The target was an HNH endonuclease family protein from bacteria, possibly a single domain of it.

Target sequence: MILLHSYLYAGGDQNELFDNDIEIEHIFPKKWQDTNYDGWLYADAESYLERLGNKIPFEKKLNIQAGNGYFGVKKVKYSDSSVYEVKCLGNYYKNDWIKDDIEKREESMIDRLISFFKENL

Starting nanobody, numbered sequentially along the chain: QVQLQESGGGLVQAGGSLRLSCAASGRLDNIAIMGWFRKAPGKEREFVAAIVLRRGSLYYADSVKGRFAFSRDNAKNTVYLQMNSLKPEDTAVYYCVALELTLSSSEPLNFYTYWGQGTQVTVSS

Backbone model:
Amino acid sequence: MILLHSYLYAGGDQNELFDNDIEIEHIFPKKWQDTNYDGWLYADAESYLERLGNKIPFEKKLNIQAGNGYFGVKKVKYSDSSVYEVKCLGNYYKNDWIKDDIEKREESMIDRLISFFKENL
Amino acid sequence: QVQLQESGGGLVQAGGSLRLSCAASGRLDNIAIMGWFRKAPGKEREFVAAIVLRRGSLYYADSVKGRFAFSRDNAKNTVYLQMNSLKPEDTAVYYCVALELTLSSSEPLNFYTYWGQGTQVTVSS
């Protein structure tokens, strides 16, 4: 339903419509073993890959062009997205996306999800 | 598919207590939130309480905060609503609700809501 996705990914603006092929982007990449993040343990990486804070809908064409590398490289392509939150990630203040970033986004997403639950059910 | 079965409703005097239960069954892997809503005659359905299952964080409507307590038993896939200091205004049909959020490449934008059939709570003055 468009309303929940507006709460989660469009900043609550229901005018954003997803009319492209959409797939799930892992912001911290699924092939993280090919990257070397300072202070990031294997057990932490594995447990965080599938968390709500690390997953975002992203246009399939752009996702292919963005690749599966570092956030700093991928974020260049995020700026082309019509998905509001993805576009915002393109302007993220740093080039790393690790455990702390996933946790902060997850807290924000949970606030949005609860707002949807309370207001629309 | 998720199924929710409420129990524990009834008639109680003002100031009394009741404990509602909601047993969940089926595919529960992607349930993000479980909660309670209530519908009183002549009023719109309103939010009562919820738990975000991954974190265990609890949320309450202002009208019930301090009087109602939400809890769960993961082994039984059951959530509870302990209702204390009940008022006539709490009279309603109480519904258990679950929100399934699926974030997968095959279903990237899907979500589902599941509702129980409701249990009547009546608080006499």
């Amino acid at each position: 339903m468009i309303l929940l996705h507006s709460y989660l990914y469009a900043g609550g603006d229901q005018n954003e419509l997803f009319d492209n092929d959409i797939e799930i982007e892992h912001i911290f990449p699924k092939k993280w073993q090919d990257t070397n993040y300072d202070g990031w343990l294997y057990a932490d990486a594995e447990s965080y890959l599938e968390r709500l804070g690390n997953k975002i809908p992203f246009e399939k064409k752009l996702n292919i062009q963005a690749g599966n590398g570092y956030f700093g490289v991928k974020k260049v392509k995020y700026s082309d997205s019509s998905v509001y939150e993805v576009k915002c990630l393109g302007n993220y203040y740093k080039n790393d996306w690790i455990k702390d970033d996933i946790e902060k986004r997850e807290e924000s997403m949970i606030d949005r999800l609860i707002s949807f639950f309370k207001e629309n059910l | 598919q998720v199924q929710l079965q409420e129990s524990g409703g009834g008639l109680v005097q003002a100031g009394g207590s009741l404990r509602l239960s909601c047993a969940a069954s089926g595919r529960l892997d992607n349930i993000a939130i479980m909660g309670w809503f209530r519908k009183a005659p002549g009023k719109e359905r309103e939010f009562v309480a919820a738990i975000v299952l991954r974190r265990g964080s609890l949320y309450y409507a202002d009208s019930v905060k301090g009087r109602f307590a939400f809890s769960r038993d993961n082994a039984k896939n059951t959530v509870y609503l302990q209702m204390n200091s009940l008022k006539p205004e709490d009279t309603a049909v109480y519904y258990c609700v679950a929100l399934e959020l699926t974030l997968s490449s095959s279903e990237p934008l899907n979500f589902y809501t599941y509702w129980g059939q409701g249990t009547q709570v009546t608080v006499s003055s």

All structures and changes in binding were computed predictions, and none was measured in the lab.

The first design made L99N and L109F in CDR3 of the starting nanobody, the initial reference. L99 had rested on target L113 and F117, while L109 had touched target H5 and hydrogen-bonded to it through the backbone. The pair was predicted to destabilize the complex greatly. F109 spread over target M1, L4, H5 and L8 but lost the hydrogen bond, and N99 kept only F117, probably suiting that nonpolar patch poorly.

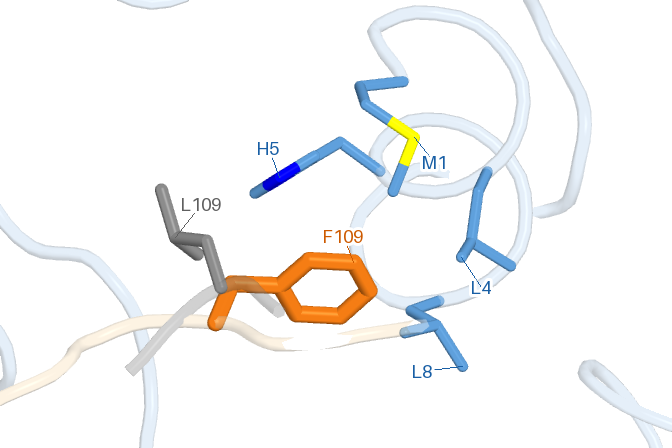
L109F near target M1, L4, H5 and L8, with the old binder laid onto the new pose (old side chain gray, new orange, target blue). Only one of the repeated predictions is pictured each time, with dashes for its possible hydrogen bonds; the discussion ignores those that don't recur across predictions.

V97L and P108Q altered a CDR3 valine lying against target F117 and a proline grazing target H5 and I24. This design was predicted to bind more weakly. L97 additionally reached target L121, Q108 found no lasting partner, and binder L103 left target K55. Crowding at 97 or a looser loop without proline may have been responsible.

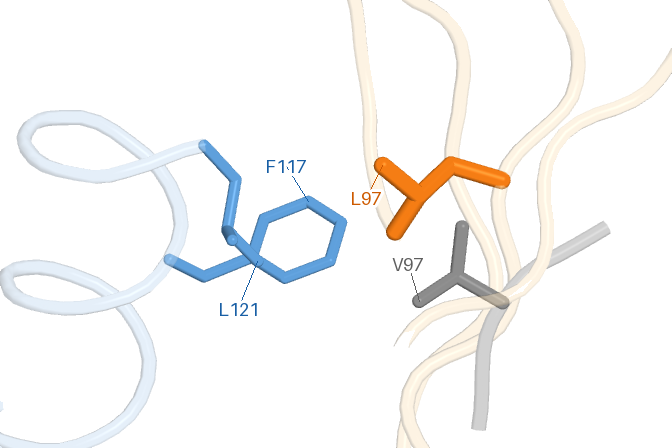
V97L beside target F117 and L121.

Next came I33L in CDR1 with P108Y. I33 had sat against target L113, I114 and F117, whereas P108 made only glancing contact. Weaker binding was predicted. L33 kept the same neighbors, Y108 skimmed target I22 and I24, and binder Y59 gained a hydrogen bond to target D111, so the contacts did not explain the decline.

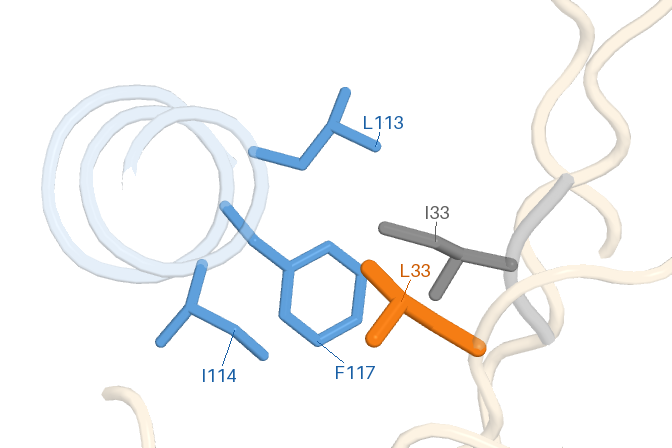
I33L among target L113, I114 and F117.

L99R and L103F replaced CDR3 leucines, the former touching target L113 and F117, the latter target L52 and K55. The design was predicted to bind far more weakly, and it could not be placed reliably on the target. Burying arginine's charge was a plausible cause, though the larger ring at 103 may have contributed.

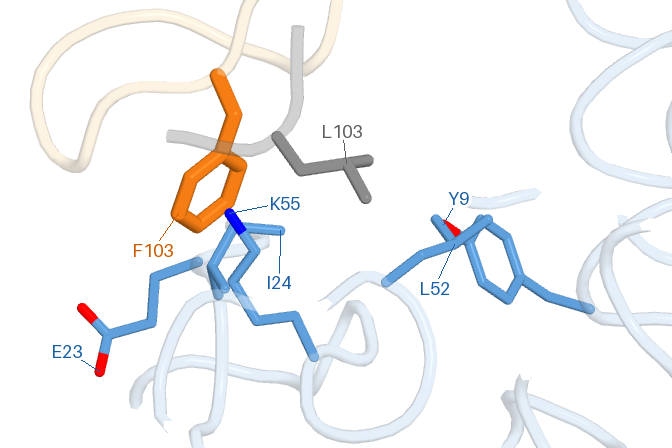
L103F laid onto the earlier pose, with target Y9, E23, I24, L52 and K55.

S105D and F111Y changed a CDR3 serine at the edge of target I24 and a phenylalanine nestled among target M1, L4 and F116. Together they were predicted to stabilize the complex, and this design became the reference. Y111 preserved the ring's contacts, D105 remained marginal, and binder L109 gained target L17. Tyrosine's hydroxyl or a better-seated loop might have helped, but neither mutation was tested alone.

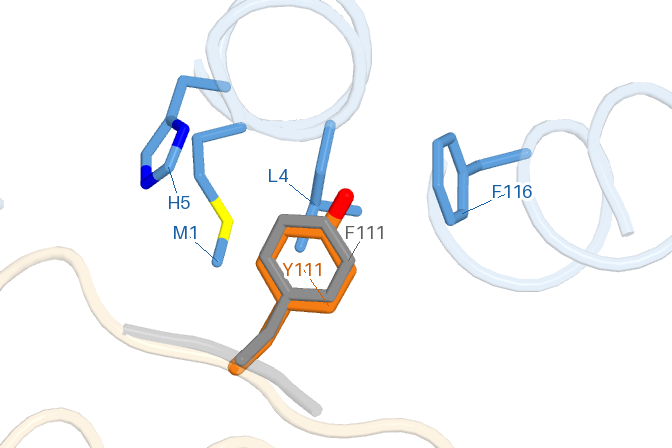
F111Y with target M1, L4, H5 and F116.

On that background, I33V shortened the side chain facing target L113, I114 and F117, and L103Q replaced a leucine now lying on target I24 and K55. The mutations were predicted to destabilize the complex. V33 retained its partners, and Q103 touched I24 and hydrogen-bonded to K55. However, binder P108 left target I22 and I24, and binder D105 neared the like-charged target E50, shifts that perhaps outweighed the new hydrogen bonding.

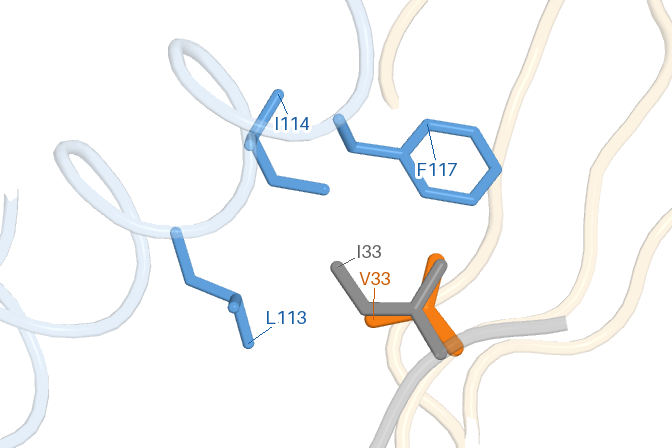
I33V facing target L113, I114 and F117.

G35T added a side chain where a CDR1 glycine had just reached target F117, and Y59N removed a CDR2 ring from target I114. Much weaker binding was predicted. N59 still met I114, but T35 made no steady contact, and binder I33, F47 and A50 all lost target F117. This suggested that glycine had left room the pocket around F117 needed.

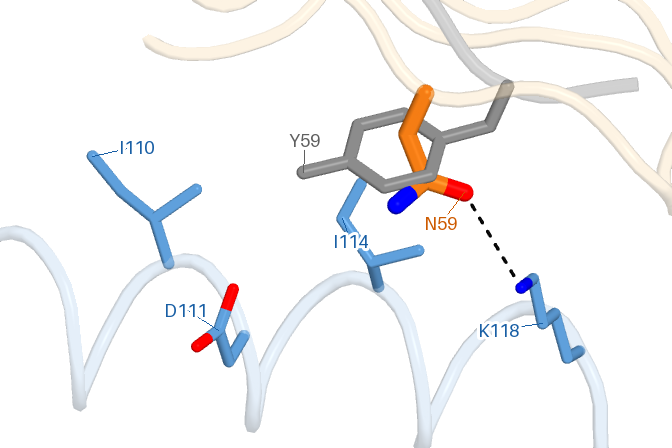
Y59N near target I110, D111, I114 and K118.

V97T and S104A followed, at a valine contacting target F117 and a serine brushing target I24. The design was predicted to bind more weakly. T97 scarcely reached F117, A104 only grazed target K55, and binder P108 and L109 both lost contacts. Threonine resembles valine in shape, so its hydroxyl may have been unwelcome beside the aromatic ring.

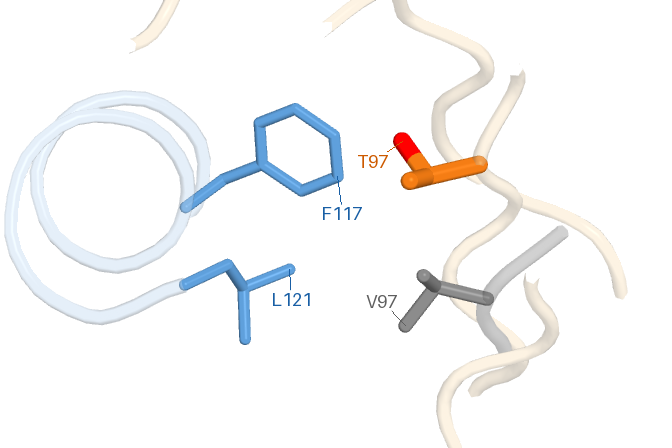
V97T beside target F117 and L121.

G35D put a charge at the glycine bordering target F117, while Y111H exchanged the ring touching target M1, L4 and F116. This combination was predicted to destabilize the complex severely, and no dependable binding arrangement emerged. Aspartate could have intruded on the F117 pocket, and histidine would have offered less nonpolar surface than tyrosine.

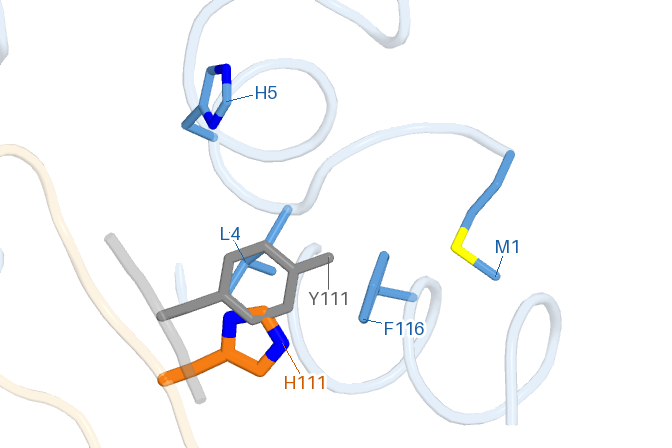
Y111H with target M1, L4, H5 and F116.

Y59W and S104I enlarged the tyrosine on target I114 and the serine skirting target I24. Binding was predicted to be far weaker. W59 stayed on I114, I104 had no consistent partner, and binder L109 lost target L17, F18 and I22. The added bulk may have unseated CDR3.

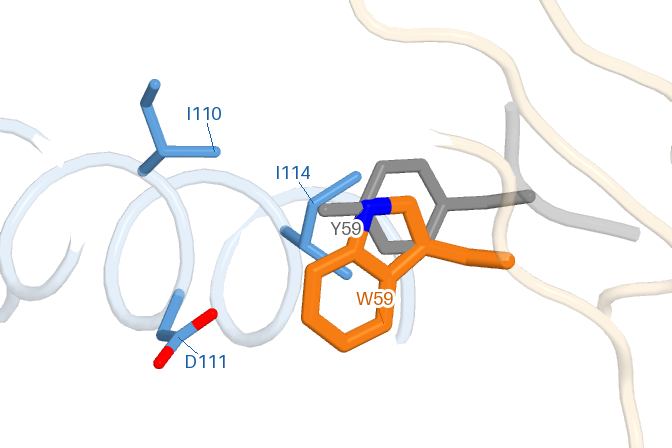
Y59W near target I110, D111 and I114.

Y59R was combined with L101H in CDR3. The tyrosine had covered target I114, and the leucine had bridged target L8 and L113. The design was predicted to bind much more weakly, with its placement uncertain. Both mutations brought polar groups to hydrocarbon surfaces, which probably could not repay the cost of shedding water.

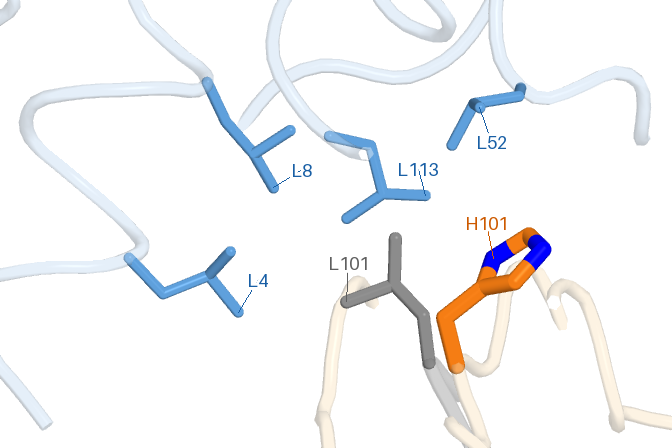
L101H laid onto the earlier pose, with target L4, L8, L52 and L113.

V97L returned, this time with L101T, changing residues that had met target F117 and target L8 and L113, respectively. A large destabilization was predicted, and there was no trustworthy pose to inspect. As in the design containing L101H, losing leucine's nonpolar reach was a reasonable suspect, although V97L could have shared the blame.

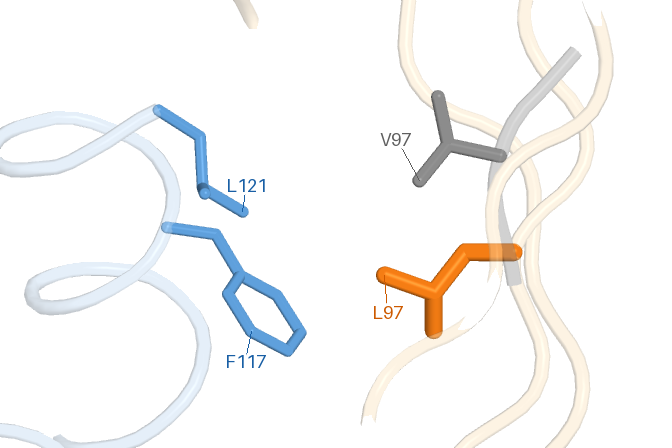
V97L with target F117 and L121.

R54W replaced a CDR2 arginine that formed a salt bridge with target E106 while lying near the like-charged target R51. Alongside it, P108W replaced a proline resting along target I22, E23 and I24. The pair was predicted to weaken binding. W54 met target I110 and W108 met target P57, but the salt bridge vanished and binder L109 lost target L17, F18 and I22. The new rings apparently did not make up for those losses.

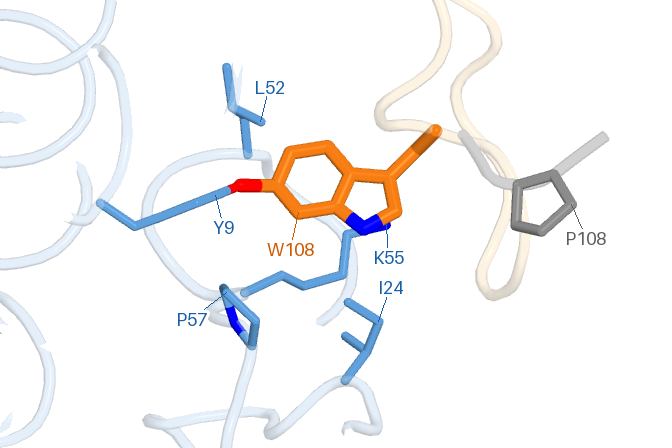
P108W with target Y9, I24, L52, K55 and P57, the old binder laid onto the new pose.

I33F and R55Y placed rings at the isoleucine against target L113, I114 and F117 and at a CDR2 arginine that touched target I110 and paired with target E107. The design was predicted to bind far more weakly. F33 kept its neighbors, Y55 moved to target L52 and E106, and binder L99 and L101 lost target L113. Crowding around L113 and the missing salt bridge were both plausible causes.

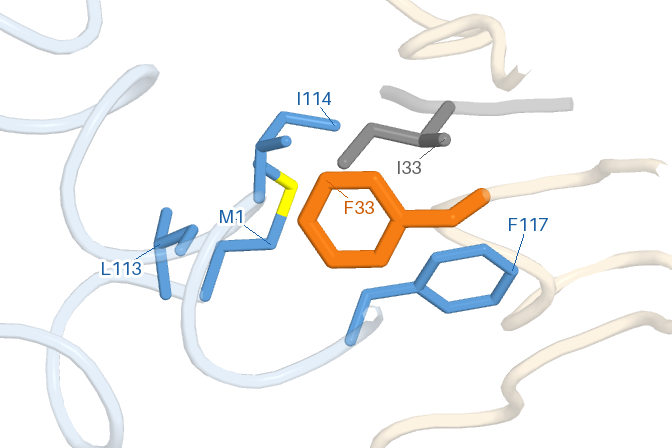
I33F among target M1, L113, I114 and F117.

A32R lengthened a CDR1 alanine that had hardly reached target L113, and T113V altered a CDR3 threonine lying against target L121. This design was predicted to bind more tightly and became the reference. R32 reached target L52, as did binder L103, and V113 kept L121, although binder L99 lost target L113. Arginine's long stem and valine's nonpolar surface may each have suited the neighboring leucines, but their effects were not separated.

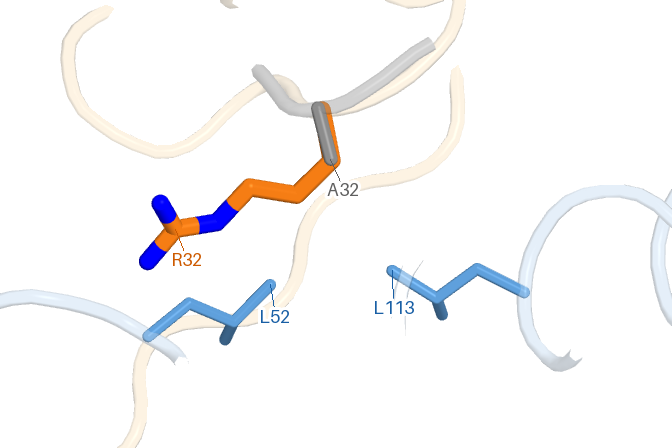
A32R with target L52 and L113.

From there, I33L and S104L changed the isoleucine on target L113, I114 and F117 and the serine just reaching target I24. They were predicted to destabilize the complex strongly. Both leucines kept those contacts, but binder L99 lost target F116, binder L103 left I24, and binder D105 lost its hydrogen bond to the I24 backbone. Disturbance of CDR3 may have outweighed new polar contacts, including a salt bridge from D105 to target K30.

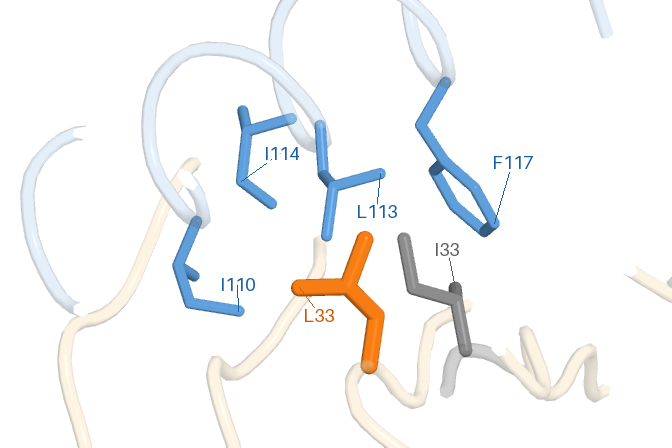
I33L with target I110, L113, I114 and F117.

The best design carried A32R, S105D, F111Y and T113V, and was predicted to bind far more tightly than the start, with a confidently modelled interface.

Final sequence: QVQLQESGGGLVQAGGSLRLSCAASGRLDNIRIMGWFRKAPGKEREFVAAIVLRRGSLYYADSVKGRFAFSRDNAKNTVYLQMNSLKPEDTAVYYCVALELTLSDSEPLNYYVYWGQGTQVTVSS

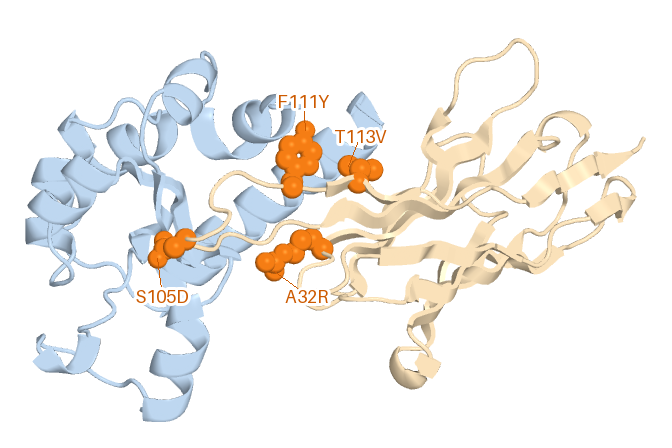
The final complex, with the target pale blue, the binder pale orange and side chains differing from the start as orange spheres.

Overall, the predictions favored a close nonpolar fit around target L113, I114, F117 and L121. Binder I33, F37, F47, A50, V97 and L99 surrounded F117, with G35 apparently leaving room. Binder L101 and Y59 covered L113 and I114, and binder V113 and W115 met L121. Beside this core, binder R54 and R55 supplied positive charge for target E106 and E107, while binder R32 and L103 reached target L52. In CDR3, the favored arrangement set P108 and L109 against the target strand around I22, and a tyrosine at 111 against target L4, H5 and F116.

The predictions disfavored designs with polar residues at binder 97, 99 or 101, a side chain at 35, or replacements for I33, R54, R55, Y59, L103, S104 or P108. Because mutations always came in pairs, these remained patterns rather than isolated effects. The designs predicted to improve binding left the pocket for target F117 unmutated and adjusted the positions around it.